Designing a nanobody against the toxin RelE

How does a small protein grip a surface that mixes oily and charged side chains? This site on the bacterial addiction module toxin RelE includes helices and a strand, with isoleucines and leucines set among glutamates and lysines. A binder has to cover the hydrophobic groups while finding partners for the polar groups it takes away from water.

The target sequence: MKKIVILPSFERSIRRFTSTEKDRLIITLEKFNDFLVTGRISSGLGFKKIRHDIYEFRIDIRLRVIVKDEDDALYMVLAGTHEDIKRYLKDFS

The starting nanobody: QVQLQESGGGLVQPGGSLRLSCAASGTDSILPFPGWYRQAPGKERELVASITRRGSRFYAESVEGRFTISRDNVKNTLYLQMNSLKPEDTAMYYCRDWSDDSWGQGTQVTVSS

Residues are numbered sequentially along each chain, with no antibody numbering scheme. Every structure and binding outcome here is computed, and none is measured.

At the start, the binder's F33 (CDR1) and W98 (CDR3) lie against the target helix carrying I26. Its CDR2 stretches from target E30 and N33 to the strand around I6, and framework glutamates pair with target K3 and R15. Each candidate is compared with the baseline, the best design so far.

1. Q: What is the expected effect of Y59I+W98M on binding? A: It is expected to diminish binding. In the baseline, binder Y59 in CDR2 hydrogen-bonds backbone to backbone with target I6, and W98 covers target I14, L25 and I26. The candidate cannot be placed reliably, so its contacts are unknown. Flexible methionine may be a poor substitute for a flat ring, but either change could be responsible. The starting design remains the baseline.

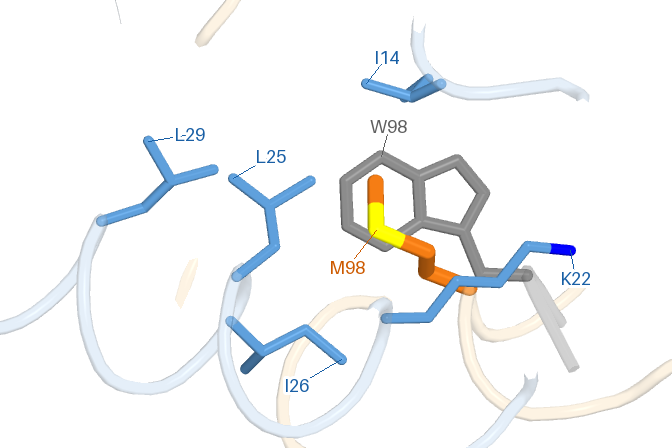
W98M is shown with target I14, K22, L25, I26 and L29, with the old side chain gray, the new one orange and target residues blue. Here and below, any dashes link polar atoms that lie close in one sampled model; the text follows the consensus of the predictions, so the two can differ.

2. Q: Does R54L+S56Y reduce the binder's predicted affinity for the target? A: Yes, it reduces it. In CDR2, binder R54 forms a salt bridge with target D34 and leans on E30, while S56 hydrogen-bonds to target N33. Leucine cannot form that bridge, and tyrosine needs much more room than serine. With no trustworthy model of the complex, these explanations stay tentative, and neither change is kept.

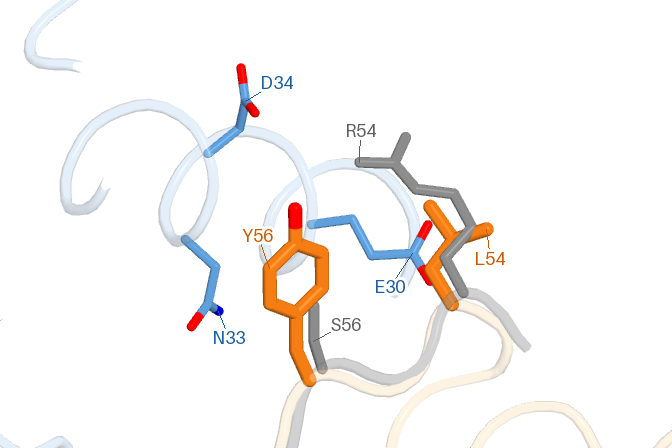
R54L and S56Y are shown with target E30, N33 and D34.

3. Q: What is the predicted binding outcome of R54S+S56L? A: An improvement. Binder S54 gives up the bridge to target D34 but hydrogen-bonds to E30 and N33. L56 loses serine's hydrogen bond, stays against N33 and reaches hydrophobic target I4. Binder R53 gains a backbone hydrogen bond to target E30, while binder L47, T52 and E61 shed some packing. The pair seems to divide the polar and oily work well, and both changes enter the baseline.

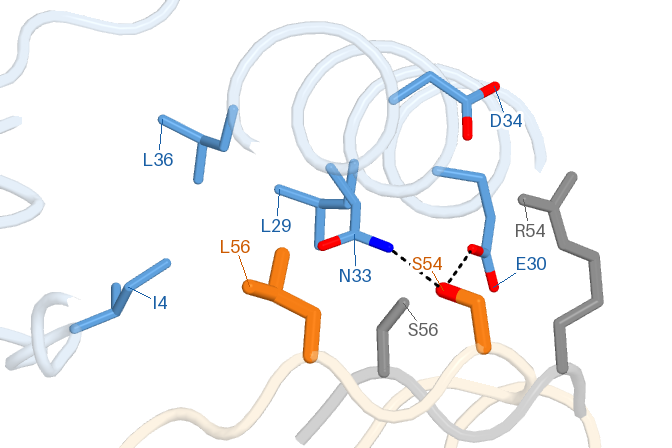
R54S and S56L are shown with target I4, L29, E30, N33, D34 and L36.

4. Q: How is F33W+D101W expected to affect binding? A: It is expected to weaken it. Binder W33 keeps phenylalanine's contacts with target I26 and L29 and adds L25. In CDR3, D101 only grazes target K22, and W101 finds no lasting partner. The wider contact at position 33 does not explain the loss, though crowding or removal of a negative charge near the lysine might. The baseline stands.

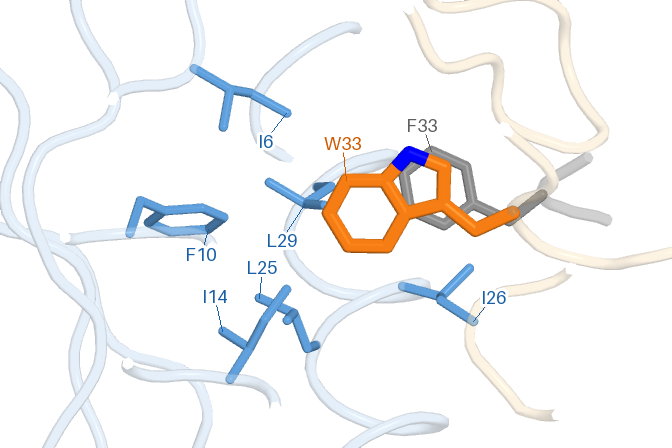
F33W is shown with target I6, F10, I14, L25, I26 and L29.

5. Q: Does T52K+F58W lower the predicted affinity? A: Yes, greatly. In CDR2, binder T52 sits at the fringe of target L29 and E30, while F58 nestles among target I4, I6, L29 and M76. Both replacements are bulkier and may overfill the space, but no dependable bound structure emerges to show it. Both are dropped.

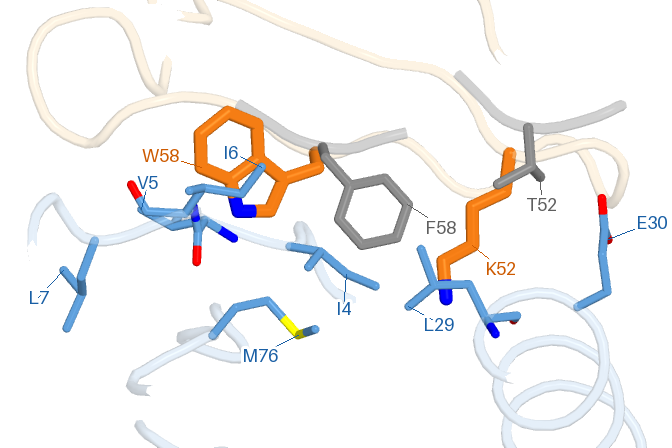
T52K and F58W are shown with target I4, V5, I6, L7, L29, E30 and M76, with the variant laid onto the earlier design's pose.

6. Q: What does L56I+F58L do to predicted binding? A: It brings a reduction. Binder I56 still touches target N33 but exchanges I4 for charged E30. L58 holds target I4 and I6 but no longer reaches L29 or M76. Both side chains remain hydrophobic, yet they cover less of the oily surface, so shape and reach probably matter. The baseline is unchanged.

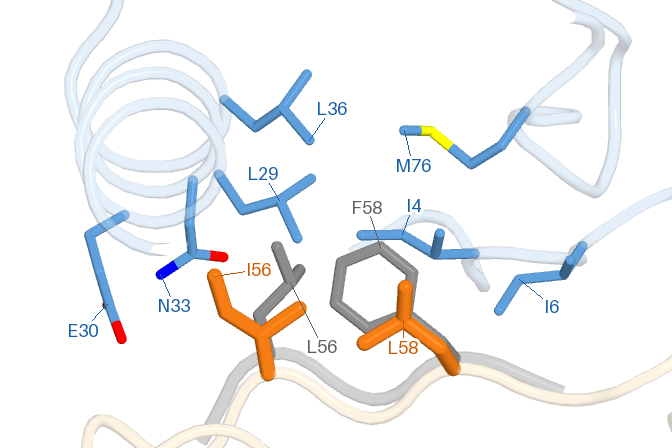
L56I and F58L are shown with target I4, I6, L29, E30, N33, L36 and M76.

7. Q: What effect should we expect from S54N+Y59L? A: Binding is expected to diminish. Binder N54 merely brushes target N33 and D34, where serine hydrogen-bonds to E30 and N33, and binder R53 loses its backbone bond to E30. L59 keeps tyrosine's main-chain bonds to target I4 and I6. The visible damage centers on position 54, although Y59L is not tested alone. Neither change is adopted.

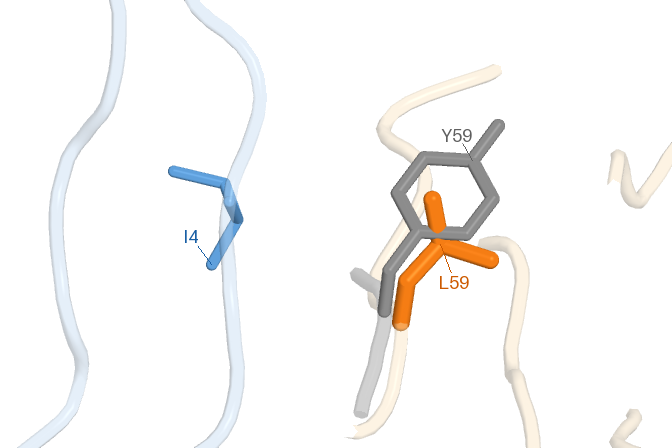
Y59L is shown with target I4.

8. Q: Does W98F reduce the predicted affinity? A: No, it raises it greatly. Binder F98 meets the same target residues as tryptophan does in the baseline: I14, K22, L25 and I26. In the framework, binder L47 gains packing against target I6 and E11, although binder R96 now lies near the like charge of target K22. This lone change earns the credit, perhaps because the smaller ring lets the binder seat better. W98F joins the baseline.

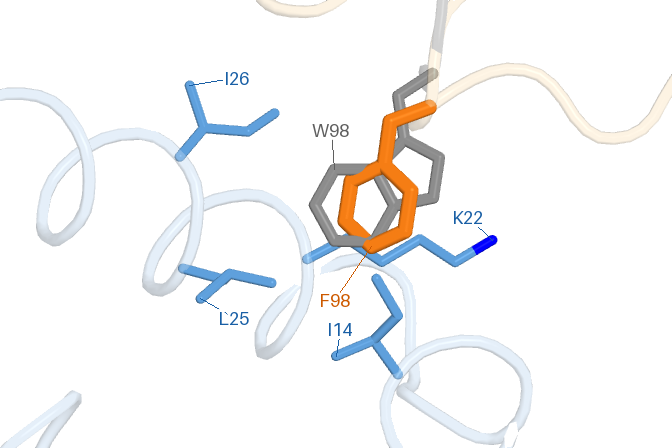
W98F is shown with target I14, K22, L25 and I26.

9. Q: What is the modelled binding outcome of I30N+Y59R? A: An improvement. Binder position 30, in CDR1, has no persistent target contact before or after. R59 keeps the main-chain pairing with target I4 and I6, lies along K3 and V5, and adds a hydrogen bond to the I4 backbone, as suits a long side chain with a donor tip. Binder E61 gains contacts with target I6 and L7, while binder L47 and E64 lose some packing. The contacts point to Y59R without isolating it, and both changes are carried forward.

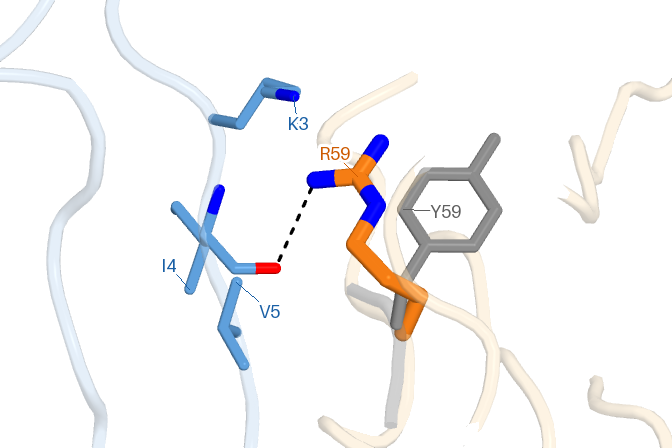
Y59R is shown with target K3, I4 and V5.

10. Q: What is the expected effect of S54R+L56I? A: It is expected to diminish binding. Binder R54 restores the salt bridge with target D34 at the cost of serine's hydrogen bonds to E30 and N33. I56 again trades target I4 for E30. Binder R53 loses its backbone bond to E30, and F58 loses target M76. The bridge apparently cannot pay for these losses, so the baseline holds.

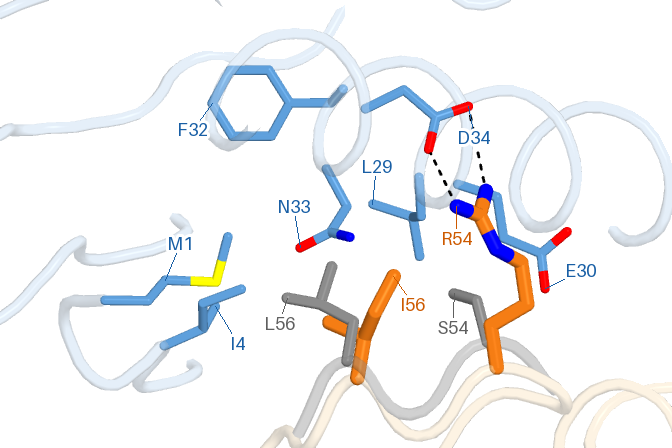
S54R and L56I are shown with target M1, I4, L29, E30, F32, N33 and D34.

11. Q: Does F33V+F98W weaken predicted binding? A: Yes, sharply. Binder V33 retains target I26 but falls short of L29, while W98 picks up L29 and lets go of K22. Binder T52 gains a hydrogen bond to target E30, but the backbone bonds from L47 to target E11 and from S54 to E30 vanish, as does D101's salt bridge with K22. Moving bulk between these positions seems to unsettle the wider interface. Neither change is retained.

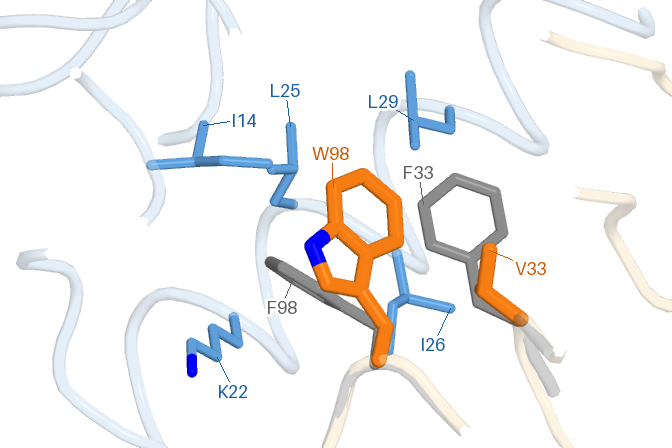
F33V and F98W are shown with target I14, K22, L25, I26 and L29.

12. Q: What is the predicted outcome of P32N+S54G? A: A large reduction in binding. In CDR1, binder P32 rests against target I26, whereas polar N32 makes no stable contact. G54 keeps a backbone bond to target E30 but lacks serine's hydroxyl and its bonds. Binder L47 swaps its bond to target E11 for packing against I6, and R59 leaves target V5. Both changes may also loosen their loops. The baseline stays.

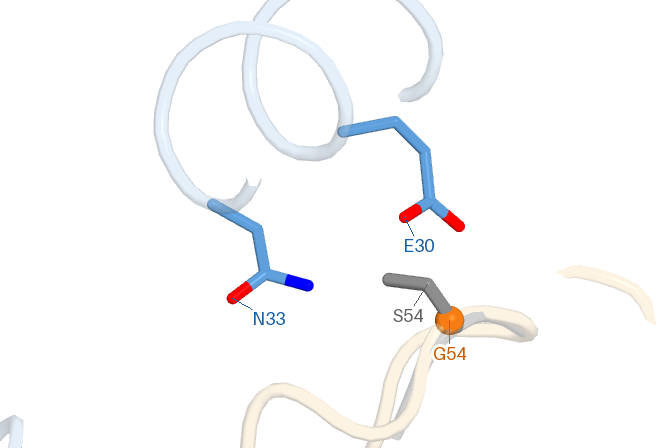
S54G is shown with target E30 and N33.

13. Q: How should F33Y+R57Y affect binding? A: It is expected to diminish it greatly. Binder F33 lies against target I26 and L29, while R57 in CDR2 only skims target I4. Tyrosine at 33 could push a hydroxyl into oily surroundings, but the candidate has no reliable docked arrangement, and R57Y may contribute too. Both are set aside.

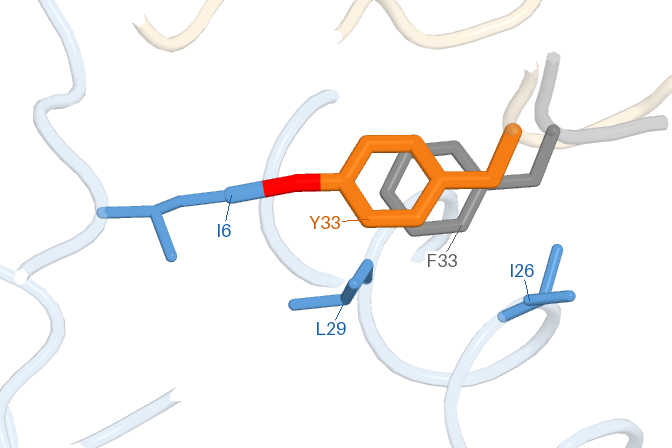
F33Y is shown with target I6, I26 and L29.

14. Q: Does S54G+R57Y reduce the computed affinity? A: Yes, by a wide margin. Binder G54 makes backbone hydrogen bonds with target E30 and N33, but serine's side-chain bonds are gone. Y57, like arginine, has only glancing contact with target I4, and binder R59 loses its extra bond to the I4 backbone. The missing hydroxyl is a plausible cause, though each change has appeared only in pairs. The baseline is unaltered.

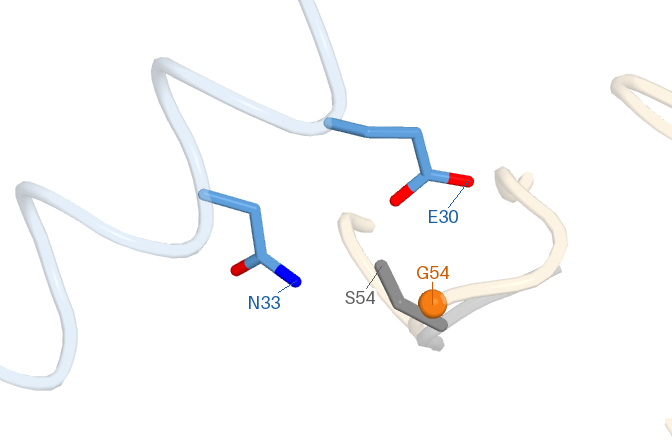
S54G is shown with target E30 and N33.

15. Q: What is the predicted binding outcome of P32I+F58I? A: A steep reduction. The changes remove the binder's proline beside target I26 and its aromatic ring among target I4, I6, L29 and M76. Isoleucine is hydrophobic but reproduces neither proline's backbone constraint nor phenylalanine's reach. No convincing pose is found, so the blame cannot be divided, and neither change is kept.

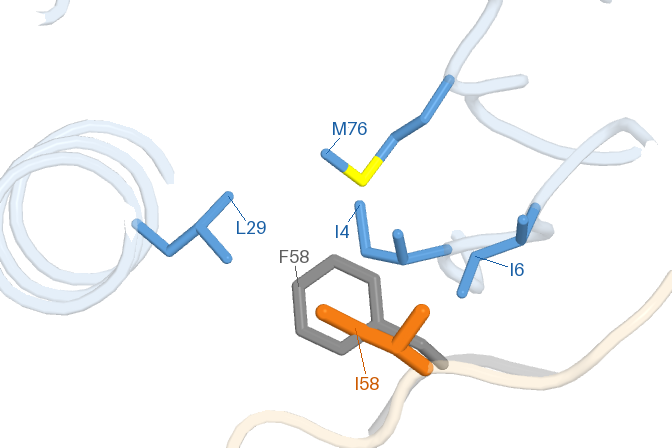
F58I is shown with target I4, I6, L29 and M76.

16. Q: What is the expected effect of F98I on binding? A: It is expected to diminish binding. Binder I98 still touches target K22 and I26, and gains a backbone bond to K22, but loses I14 and L25. Binder L47 regains target I6, while the links from binder E44, L47 and R53 to target R15, E11 and E30, respectively, break. A shorter, branched side chain apparently cannot span this patch. F98 stays in the baseline.

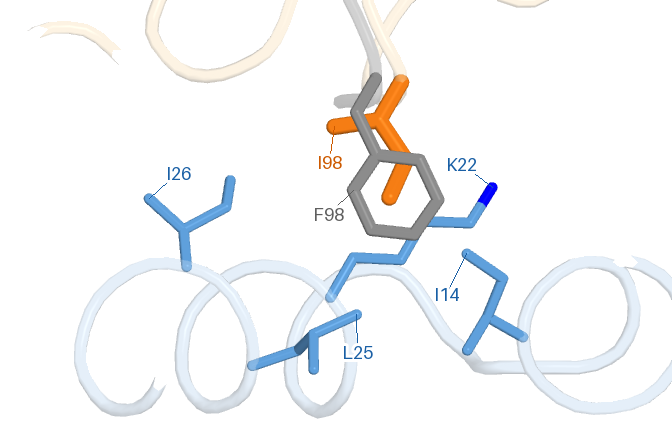
F98I is shown with target I14, K22, L25 and I26.

17. Q: Does R59D+F98I lower the predicted affinity? A: Yes, severely. Binder D59 preserves main-chain pairing with target I4 and I6 but loses arginine's other contacts with K3, I4 and V5. I98 holds only target K22. Binder E64 parts from target K3 and V5, and L47 again trades its E11 bond for I6. Since F98I alone costs less, R59D seems to add harm, even with a lysine nearby to attract it. The baseline stands.

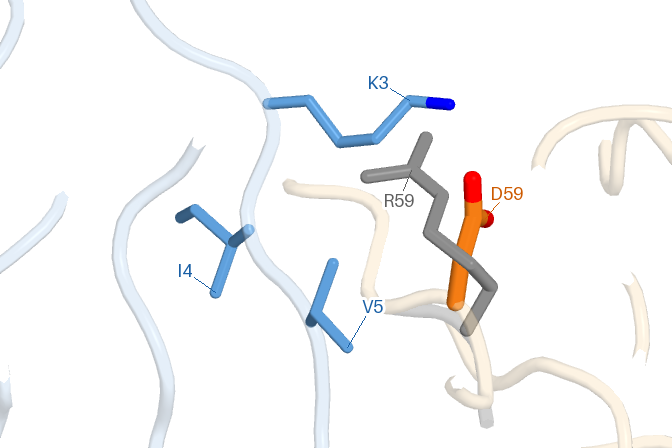
R59D is shown with target K3, I4 and V5.

18. Q: What is the computed binding outcome of F98E? A: A large reduction. Binder F98 covers target I14, K22, L25 and I26, whereas the glutamate version yields no credible complex. Glutamate could in principle pair with K22, but burying a charge among the other, hydrophobic residues is probably too costly. The change is discarded.

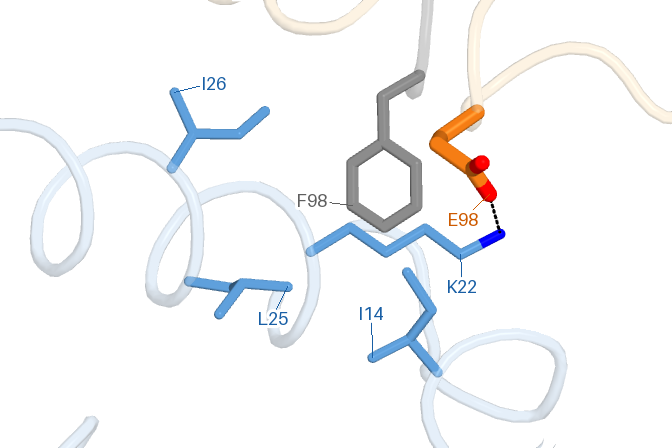
F98E is shown with target I14, K22, L25 and I26.

The best design overall is candidate 9, carrying I30N+R54S+S56L+Y59R+W98F. It is predicted to bind far better than the starting nanobody, and its interface is modelled with confidence.

Its sequence: QVQLQESGGGLVQPGGSLRLSCAASGTDSNLPFPGWYRQAPGKERELVASITRSGLRFRAESVEGRFTISRDNVKNTLYLQMNSLKPEDTAMYYCRDFSDDSWGQGTQVTVSS

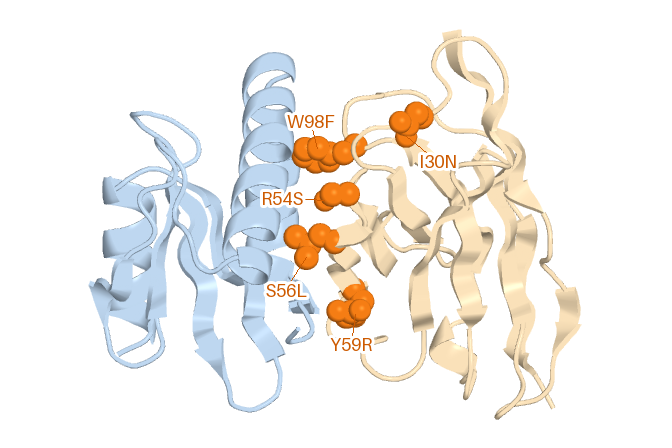
The final complex is shown with the target pale blue, the binder pale orange and the side chains that differ from the start as orange spheres.

What does this target want from a binder? The predictions favor hydrophobic side chains of well-matched shape. The clearest case is phenylalanine at binder position 98, over target I14, K22, L25 and I26, where it outperforms tryptophan, isoleucine and glutamate. They also favor keeping binder F58 among target I4, I6, L29 and M76, and binder P32 and F33 beside target I26, though that evidence comes from paired changes.

In CDR2, the favored designs have a small hydrogen-bonding serine at 54 for target E30 and N33, a leucine at 56 that reaches target I4, and a long arginine at 59 along the target strand. Binder E61 extends the backbone pairing, and binder E44, E64 and D101 form salt bridges with target R15, K3 and K22, respectively.

The predictions argue against resizing the phenylalanines, putting an acid at binder position 59 or 98, or giving up the close hydrogen bonds of binder S54 for a salt bridge to target D34.